The target is an ArnR1-like winged helix-turn-helix domain-containing protein from Enterobacteriaceae, possibly a single domain of it.

Target sequence: MATCSINPYHGIADESKRDAIVKILALLNEEEQPESALIKHSGAGSRSEHILGELRMFGLIQPSVRDGYFALTDRGAYALNEMK

Starting antibody, heavy and light variable domains, each numbered sequentially: VH: QVQLVQSGAEVKKPGSSVKVSCKASGGSFSDYVISWVRQAPGQGLEWMGGIFSKYGAANYAQKFQGRVTITADESTSTAYMELSSLRSEDTAVYYCARAQESDDNALSYFDVWGQGTLVTVSS VL: AIRMTQSPSSVSASVGDRVTITCRASQGISYKLAWYQQKPGRAPKLLISTASTLQSGVPSRFSGGGSGRGFTLTISSLQLEDFATYYCQQYRDGRSTFGQGTKVEIK

This is the structural model for those sequences.
């Protein structure tokens, strides 16, 4: 059975996108972050918001109880560990 | 009360494209994940893909990757699904549906459905 | 993709019968499963989310159970309005997959 349903980015060929995802997930692995910080530090420029949307759709990040902040999910932590 | 109203039925020739609209009223459209689900005559439900409106981020079922494009226009609170290279097997009712955010899933179960749009593909 | 398999494909039943429909996932999906009812010519209607959470306005004769890979929808005493097709839906992986459906028909 394919493992891509666990990490939707498994084997991703787009290296710049992969690097942006890793940066976002790594920041959140350290602490909750506001969206602006994730955009600023992703290294993806104009692609950053789209990448954030994908991460939310796949359930790798979620809104935190702190308004305007995001937190890493268990699936996000797994994906980060696999991709870095 | 959130409502989803879809564009009317369409008759298309093989090889052409169709674009179905789904206009939302009520609630905050930018926070919606809108999915598209089709149903061929006498068949089951088949998820095609969805879009997180404010991010413009779409994902697709593998079967439709490359043939379907899902977009959203926040200014009109309308989502769109365009299916290209139509075949007779694409004859179906196409539904849009709002996914409810549940736990860590922005794309979850569908609590609001459009009325459906029949697309008939015939020569 | 996560596959969802429903059984039975159809069931013939009488008013008052207890009906159980099962849905199995090809891999673990935790509690991330919903059940829908669909009558001919109508959009599906959400009955149950999160495997067992009954939606507002849905009669209490409907219940859901299970987790992981195996799930059930039970109608404790079938009513005339319950003759319909039922679908399960998984939403664990940021994608969605429906079961193939179970038609509940009048005997």
């Amino acid at each position: 059975m394919a493992t891509c349903s666990i990490n939707p980015y498994h084997g991703i060929a787009d290296e710049s996108k992969r690097d942006a995802i890793v940066k976002i997930l790594a920041l959140l692995n350290e602490e909750e972050q506001p969206e602006s910080a994730l955009i600023k530090h992703s290294g993806a420029g104009s692609r950053s918001e789209h990448i954030l949307g994908e991460l939310r759709m796949f359930g790798l990040i979620q809104p935190s109880v702190r308004d305007g902040y995001f937190a890493l999910t268990d699936r996000g932590a797994y994906a980060l560990n696999e991709m870095k | 009360q959130v409502q989803l109203v879809q564009s009317g039925a369409e008759v298309k020739k093989p090889g052409s494209s169709v674009k179905v609209s789904c206009k939302a009223s009520g609630g905050s459209f930018s926070d919606y994940v809108i999915s598209w689900v089709r149903q061929a005559p006498g068949q089951g439900l088949e998820w095609m893909g969805g879009i997180f409106s404010k991010y413009g981020a779409a994902n697709y079922a593998q079967k439709f990757q490359g043939r379907v494009t899902i977009t959203a226009d926040e200014s009109t609170s309308t989502a769109y699904m365009e299916l290209s290279s139509l075949r007779s097997e694409d004859t179906a009712v196409y539904y849009c549906a709002r996914a409810q955010e549940s736990d860590d899933n922005a794309l979850s179960y569908f609590d609001v459905w459009g009325q459906g749009t029949l697309v008939t593909v015939s020569s | 993709a996560i596959r969802m398999t429903q059984s039975p494909s159809s069931v013939s039943a009488s008013v008052g019968d207890r009906v159980t429909i099962t849905c199995r996932a090809s891999q673990g999906i935790s509690y991330k499963l919903a059940w829908y009812q669909q009558k001919p010519g109508r959009a599906p209607k959400l009955l149950i989310s999160t495997a067992s959470t009954l939606q507002s306005g849905v009669p209490s004769r409907f219940s859901g159970g299970g987790s992981g890979r195996g799930f059930t929808l039970t109608i404790s005493s079938l009513q005339l309005e319950d003759f319909a097709t039922y679908y399960c839906q998984q939403y664990r992986d940021g994608r969605s997959t429906f079961g193939q459906g179970t038609k509940v028909e009048i005997k």

Every structure and every verdict on binding below was computed, not measured.

## Heavy-chain Ala106→Leu

Under heavy-chain Ala106→Leu, affinity for the target was predicted to go down. Residue 106 sits in CDR-H3, where the small alanine rested against the target's Arg56. Leucine kept that contact, but two neighbors lost theirs: heavy-chain Asp104 with Gln62, and light-chain Arg95 with Phe58. The bulkier side chain may have disturbed the surrounding fit. The incumbent, still the starting antibody, stayed in place.

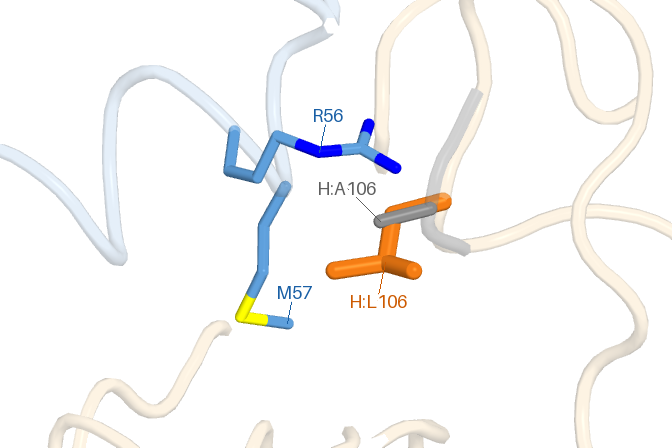
Heavy-chain Ala106→Leu near target Arg56 and Met57, with the old side chain in gray, the new one in orange and the target's residues in blue. The close-ups each come from a single predicted structure, whose polar contacts are dashed; some don't hold up in repeat predictions, and the text doesn't count them.

## Light-chain Gly94→Ser/Arg95→Leu

Light-chain Gly94→Ser/Arg95→Leu against the target: strongly unfavorable, by prediction. Both positions are in CDR-L3. Gly94 had lightly touched Met57, Phe58 and Arg75, and serine kept only the touch on Met57. Arg95 had lain against Phe58, while leucine found no lasting partner. Light-chain Arg92 also lost its backbone hydrogen bond to Arg75. Heavy-chain Ala106 gained contact with Met57, which evidently did not compensate. The loop seems to have lost much of its hold, though the two mutations can't be separated. The incumbent was unchanged.

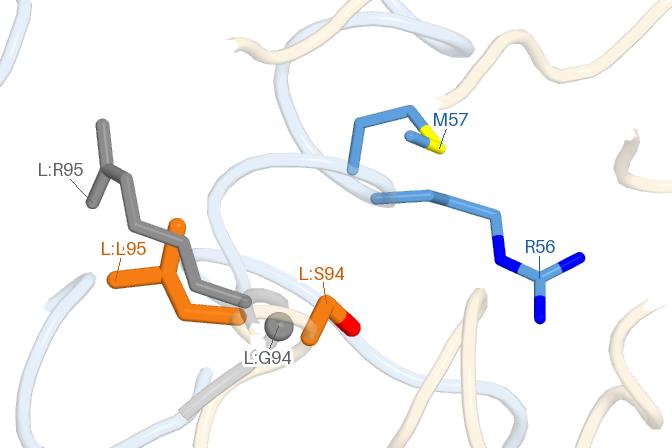
Light-chain Gly94→Ser/Arg95→Leu near target Arg56 and Met57, with the old binder laid onto the new pose.

## Heavy-chain Val33→Ala with light-chain Gly94→Ser

Binding to the target after heavy-chain Val33→Ala/light-chain Gly94→Ser: greatly reduced, tentatively, in the model's view. Val33, in CDR-H1, made slight contact with Met57; Gly94, in CDR-L3, touched Met57, Phe58 and Arg75. With both replaced, the model no longer settled on a reliable binding arrangement, so there were no new contacts to read. Alanine offers less greasy surface to Met57 than valine, which may have contributed, but the pair leaves the blame undivided. The incumbent remained.

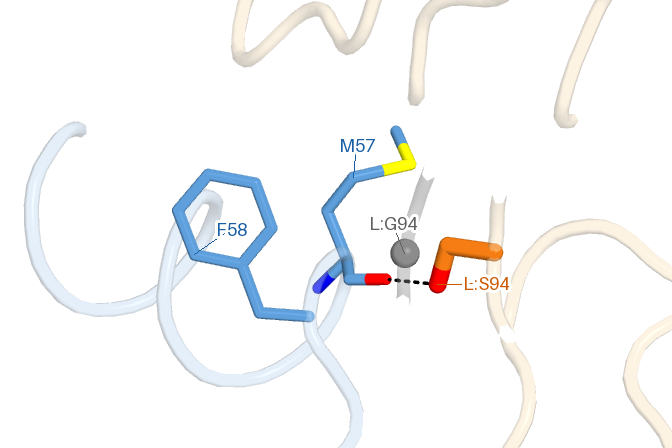
Light-chain Gly94→Ser, one of this design's two mutations, near target Met57 and Phe58.

## Heavy-chain Gly50→Val/Asp104→Gln

Taken alone, the heavy-chain Gly50→Val/Asp104→Gln variant may well bind the target far less tightly than the incumbent, according to the prediction. Gly50, in CDR-H2, grazed Met57, and Asp104, in CDR-H3, sat against Gln62 and Thr73. Neither replacement had a dependable predicted placement. Valine is larger than glycine and could have crowded the Met57 side, but nothing here shows which mutation did the damage. The incumbent carried on.

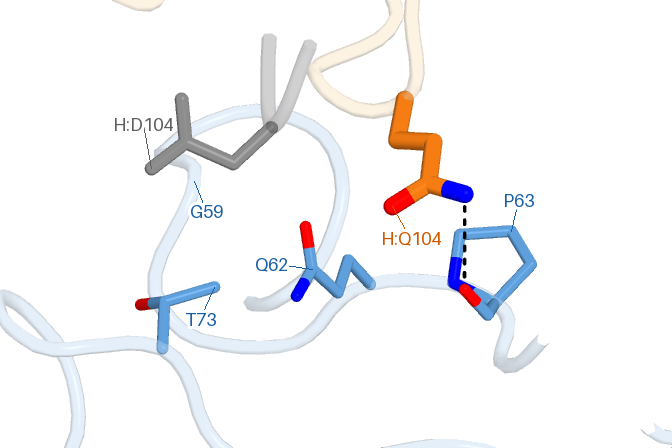
Heavy-chain Asp104→Gln, one of this design's two mutations, near target Gly59, Gln62, Pro63 and Thr73.

## Heavy-chain Lys54→Thr with light-chain Asp93→Tyr

Heavy-chain Lys54→Thr/light-chain Asp93→Tyr probably impairs binding, and the predicted loss was large. Lys54, in CDR-H2, lay close to Arg56, a pairing of like charges; Asp93, in CDR-L3, rested against Ser5. Removing the lysine's charge should have eased that repulsion, yet the complex lost its trustworthy pose. The recorded contacts don't explain why. The bulky tyrosine may have been part of the trouble. The incumbent kept its place.

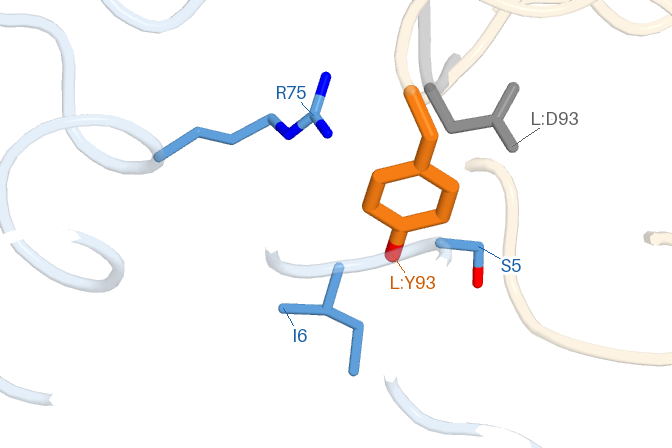
Light-chain Asp93→Tyr, one of this design's two mutations, near target Ser5, Ile6 and Arg75, with the variant laid onto the earlier pose.

## Heavy-chain Glu101→Ser with light-chain Arg92→Gln

Under heavy-chain Glu101→Ser/light-chain Arg92→Gln, affinity for the target was predicted to go down sharply. Glu101, in CDR-H3, had formed a salt bridge with Arg56; serine, small and uncharged, formed no lasting contact. In CDR-L3, Arg92 had used its backbone to hydrogen-bond Arg75, despite the two like charges nearby. Glutamine only grazed His50. The whole pose shifted, and heavy-chain Asp104 and light-chain Arg95 lost their contacts with Gln62 and Phe58. Losing the salt bridge is a plausible cause, though not an isolated one. The incumbent stood.

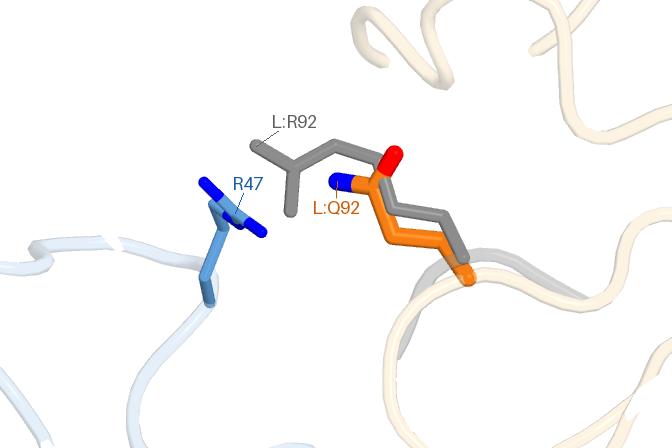
Light-chain Arg92→Gln, one of this design's two mutations, near target Arg47, with the old binder laid onto the new pose.

## Heavy-chain Ala57→Phe with light-chain Gly28→Gln

Heavy-chain Ala57→Phe/light-chain Gly28→Gln against the target: favorable, by prediction. Ala57, in CDR-H2, had touched Gly53 and Glu54. Phenylalanine kept both and added His50 and Met57, as a large aromatic side chain plausibly could. In CDR-L1, Gly28 had no lasting contact, while glutamine lightly met Ala2. Heavy-chain Glu101 also reached Pro63, although heavy-chain Phe52 let go of Met57 and light-chain Arg95 let go of Phe58. The wider phenylalanine contact is the likelier source of the gain, but the mutations came together. This design became the incumbent.

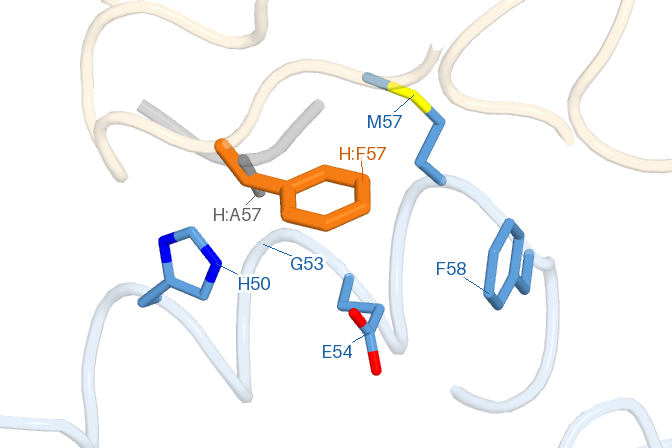
Heavy-chain Ala57→Phe, one of this design's two mutations, near target His50, Gly53, Glu54, Met57 and Phe58.

## Heavy-chain Asp104→Gly

Binding to the target after heavy-chain Asp104→Gly: improved, tentatively, by prediction. In the incumbent, this CDR-H3 aspartate rested against Gln62. Glycine has no side chain to do so, but its backbone hydrogen-bonded Gln62 instead. Asp104 had no oppositely charged partner listed, so dropping its charge may have cost little while the new hydrogen bond helped. As a lone mutation, it can take the credit for the result. It was carried forward as the new incumbent.

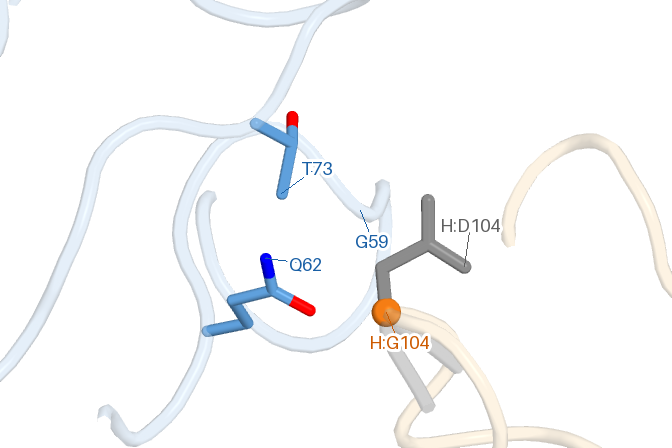
Heavy-chain Asp104→Gly near target Gly59, Gln62 and Thr73.

## Heavy-chain Ile51→Ala/Gly56→Tyr

Taken alone, the heavy-chain Ile51→Ala/Gly56→Tyr variant may well bind the target far less tightly than the incumbent, the prediction suggested. Both positions belong to CDR-H2, and both had only marginal contacts: Ile51 with Met57, Gly56 with His50. After the change, no binding arrangement could be trusted. One mutation shrank a greasy side chain and the other put a large aromatic ring where there had been none; either could have upset the loop. The incumbent was retained.

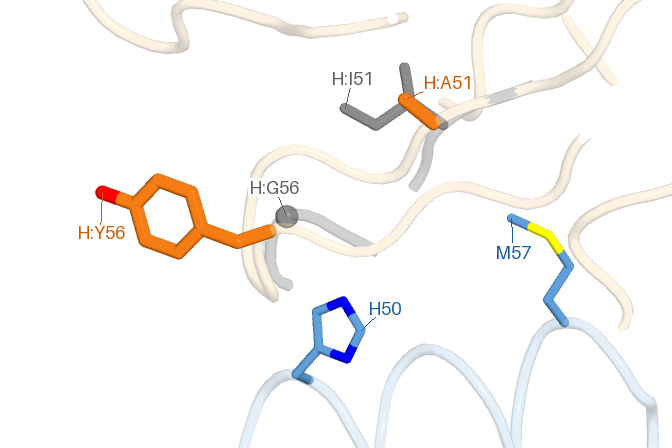
Heavy-chain Ile51→Ala/Gly56→Tyr near target His50 and Met57, with the variant laid onto the earlier pose.

## Heavy-chain Ile51→Val/Gly104→Asp

Heavy-chain Ile51→Val/Gly104→Asp probably impairs binding, by prediction. Valine in CDR-H2 kept the light touch on Met57. In CDR-H3, the returning aspartate kept the backbone hydrogen bond to Gln62 and added contact with Gln62 and Thr73. On contacts alone this looked no poorer, so they don't explain the drop. An aspartate charge with no opposite partner is one possible cost, and the slightly smaller valine is another. The incumbent held.

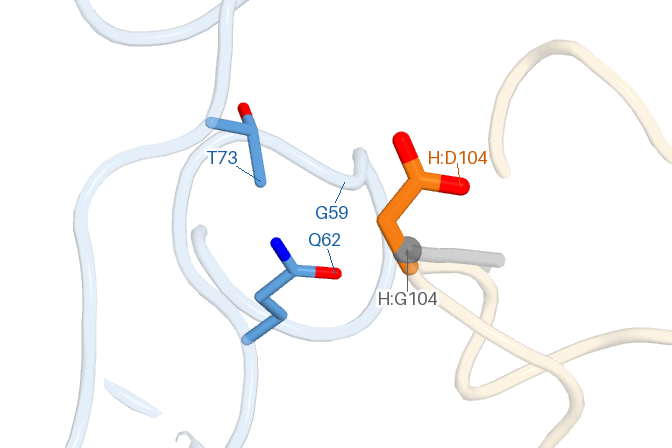
Heavy-chain Gly104→Asp, one of this design's two mutations, near target Gly59, Gln62 and Thr73.

## Light-chain Arg92→Lys/Arg95→Thr

Under light-chain Arg92→Lys/Arg95→Thr, affinity for the target was predicted to hold roughly steady. Both residues are in CDR-L3. Arg92 had its backbone hydrogen bond to Arg75 along with an awkward closeness of like charges; lysine had neither. Arg95 had no lasting contact in the incumbent, and threonine gained none. Losing a helpful and an unhelpful interaction together may have roughly balanced out. The mutations were not carried forward.

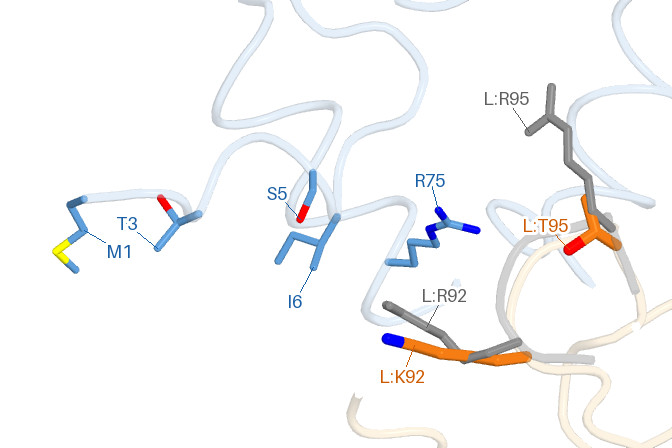
Light-chain Arg92→Lys/Arg95→Thr near target Met1, Thr3, Ser5, Ile6 and Arg75.

## Heavy-chain Asn59→Pro

Heavy-chain Asn59→Pro against the target: strongly unfavorable, by prediction. Asn59, in CDR-H2, had rested against Met57 and Phe58. Proline kept Met57 but lost Phe58, while heavy-chain Phe52 gained contact with Met57. Proline is also nonpolar where asparagine is polar, which may matter here. Even so, so modest a change in contacts doesn't fully account for so large a predicted loss. The incumbent stayed.

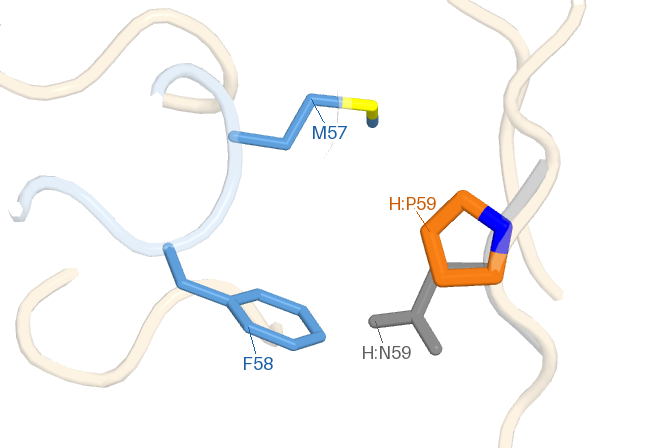
Heavy-chain Asn59→Pro near target Met57 and Phe58.

## Heavy-chain Phe57→Tyr with light-chain Gly94→Tyr

Binding to the target after heavy-chain Phe57→Tyr/light-chain Gly94→Tyr: reduced, tentatively, by prediction. In CDR-H2, tyrosine preserved phenylalanine's contacts with His50, Gly53, Glu54 and Met57 and added a hydrogen bond to Glu54. In CDR-L3, the second tyrosine settled more firmly against Met57 and Phe58 than glycine had. Yet heavy-chain Asn59 lost Phe58, and heavy-chain Leu107 lost Met57. The new bulk at position 94 may have displaced those neighbors. The incumbent was kept.

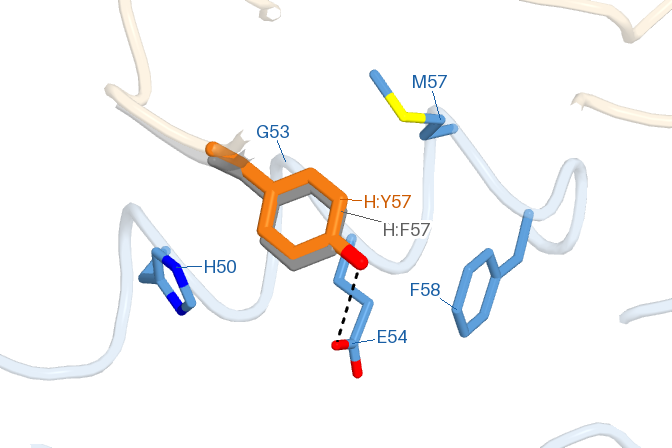
Heavy-chain Phe57→Tyr, one of this design's two mutations, near target His50, Gly53, Glu54, Met57 and Phe58.

## Heavy-chain Asp31→Asn with light-chain Arg92→Pro

Taken alone, the heavy-chain Asp31→Asn/light-chain Arg92→Pro variant may well bind the target more tightly than the incumbent, by prediction. Asp31, in CDR-H1, had no lasting contact; asparagine hydrogen-bonded Arg56. In CDR-L3, proline gave up Arg92's backbone hydrogen bond to Arg75, but also its like charge. Heavy-chain Ala106 gained a backbone-to-backbone hydrogen bond with Arg56, while heavy-chain Leu107 lost Met57. The firmer grip on Arg56 plausibly helped, though credit stays shared. This design became the incumbent.

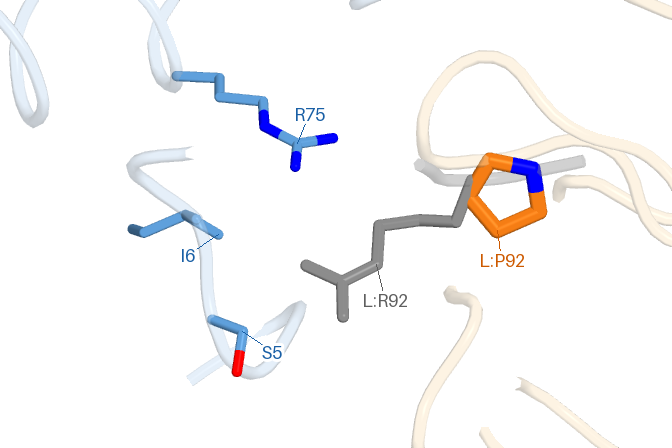
Light-chain Arg92→Pro, one of this design's two mutations, near target Ser5, Ile6 and Arg75.

## Heavy-chain Glu101→Ile/Ala106→Thr

Heavy-chain Glu101→Ile/Ala106→Thr probably impairs binding, with a large predicted loss. These CDR-H3 residues both served Arg56: Glu101 through a salt bridge, alongside contact with Pro63, and Ala106 through its backbone hydrogen bond and close contact. Afterward the model had no dependable pose. Isoleucine cannot replace glutamate's negative charge, a likely part of the problem, but threonine's share is unknown. The incumbent remained.

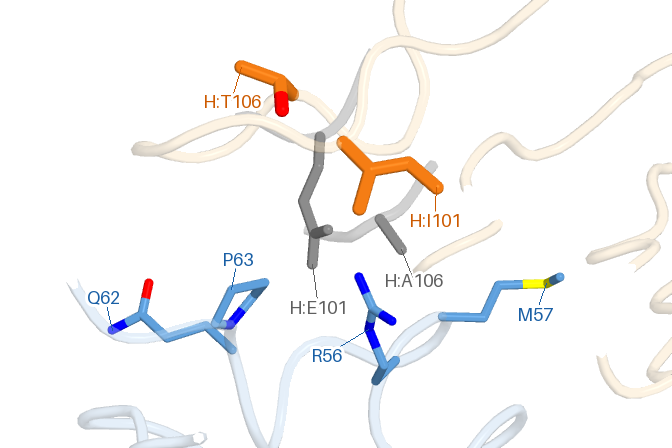
Heavy-chain Glu101→Ile/Ala106→Thr near target Arg56, Met57, Gln62 and Pro63, with the variant laid onto the earlier pose.

## Heavy-chain Ile51→Phe

Under heavy-chain Ile51→Phe, affinity for the target was predicted to go down sharply. Ile51, in CDR-H2, only skimmed Met57, yet this single mutation was enough to leave the complex without a reliable pose. Phenylalanine is larger and aromatic, and there may be no room for it here. The incumbent was untouched.

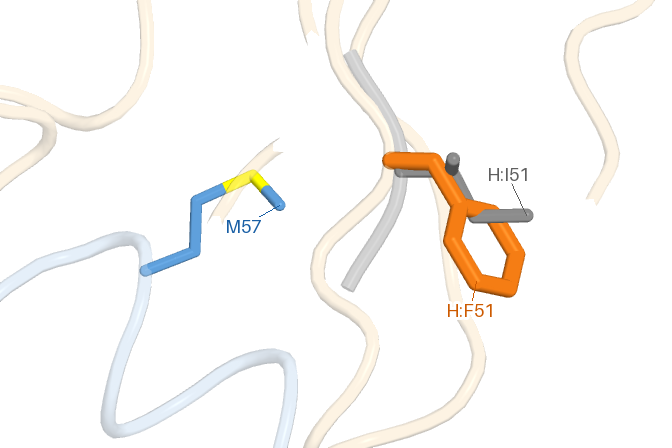
Heavy-chain Ile51→Phe near target Met57, with the variant laid onto the earlier pose.

## Heavy-chain Glu101→Ile/Asn105→Met

Heavy-chain Glu101→Ile/Asn105→Met against the target: strongly unfavorable, by prediction. Glu101 again gave up its salt bridge with Arg56 and its contact with Pro63. Its CDR-H3 neighbor Asn105 had only lightly touched Arg56 and Met57. No trustworthy arrangement emerged with the two nonpolar replacements. The lost charge pairing is the likelier reason, though methionine may have added to it. The incumbent stayed.

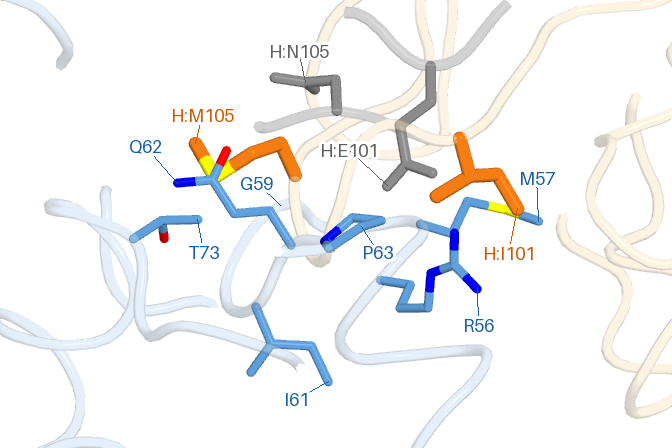
Heavy-chain Glu101→Ile/Asn105→Met near target Arg56, Met57, Gly59, Ile61, Gln62, Pro63 and Thr73, with the variant laid onto the earlier pose.

## Heavy-chain Gly56→Ala with light-chain Asp93→Asn

Binding to the target after heavy-chain Gly56→Ala/light-chain Asp93→Asn: roughly unchanged, tentatively, by prediction. In CDR-H2, alanine kept glycine's faint touch on His50. In CDR-L3, Asp93 had lightly met Phe58 and Arg75, and asparagine formed a hydrogen bond to Arg75. That bond brought no clear predicted gain, perhaps because it replaced a favorable closeness of opposite charges. The mutations were not adopted.

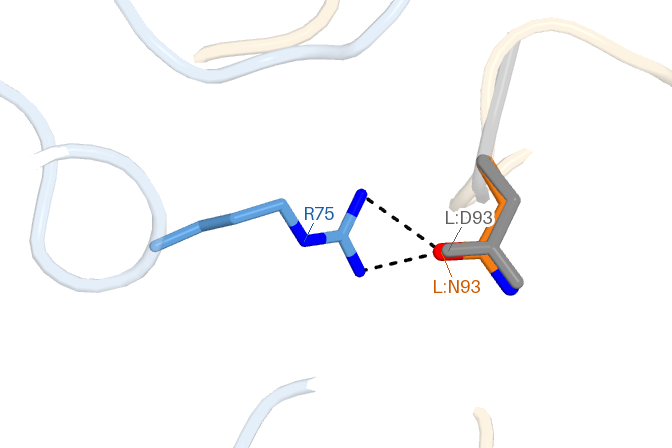
Light-chain Asp93→Asn, one of this design's two mutations, near target Arg75.

## The best design

The overall best was the design that introduced heavy-chain Asp31→Asn and light-chain Arg92→Pro, on top of heavy-chain Ala57→Phe and Asp104→Gly and light-chain Gly28→Gln. It was predicted to bind far better than the starting antibody.

Final antibody, heavy and light variable domains: VH: QVQLVQSGAEVKKPGSSVKVSCKASGGSFSNYVISWVRQAPGQGLEWMGGIFSKYGFANYAQKFQGRVTITADESTSTAYMELSSLRSEDTAVYYCARAQESDGNALSYFDVWGQGTLVTVSS VL: AIRMTQSPSSVSASVGDRVTITCRASQQISYKLAWYQQKPGRAPKLLISTASTLQSGVPSRFSGGGSGRGFTLTISSLQLEDFATYYCQQYPDGRSTFGQGTKVEIK

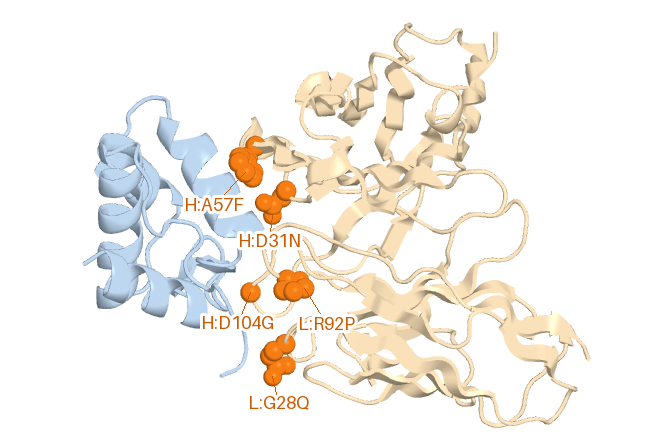
The whole final complex, with the target in pale blue, the binder in pale orange and the side chains that differ from the start as orange spheres.

## What this target wants from a binder

The predictions favor a heavy-chain-led interface centered on the target's Arg56. Heavy-chain Glu101 supplies the negative charge: all three designs that removed it were predicted far worse, though always with a second mutation. Asn31, Tyr55 and the backbone of Ala106 add hydrogen bonds to Arg56. A small residue looks best at 106, where leucine alone was unfavorable.

Around Met57 and Phe58, the predictions favor a large aromatic at heavy-chain 57, with phenylalanine the best tried, and asparagine at 59 rather than proline. Isoleucine at 51 is best left alone: phenylalanine alone was far worse, and smaller replacements also lost ground in paired designs. Lys54 forms a salt bridge with the target's Glu35 in the final model, a reason to keep its positive charge, although its one replacement was paired.

At heavy-chain 104, glycine is favored over aspartate, with its backbone meeting Gln62. The light chain contributes less. Position 92 tolerated losing its arginine in two of three paired designs, so a positive charge facing the target's Arg75 seems unnecessary. Every replacement of light-chain Gly94 coincided with a predicted loss, so glycine is the cautious choice there. Above all, the predictions advise against giving up the negative charge that meets Arg56, or adding bulk to tight spots in CDR-H2.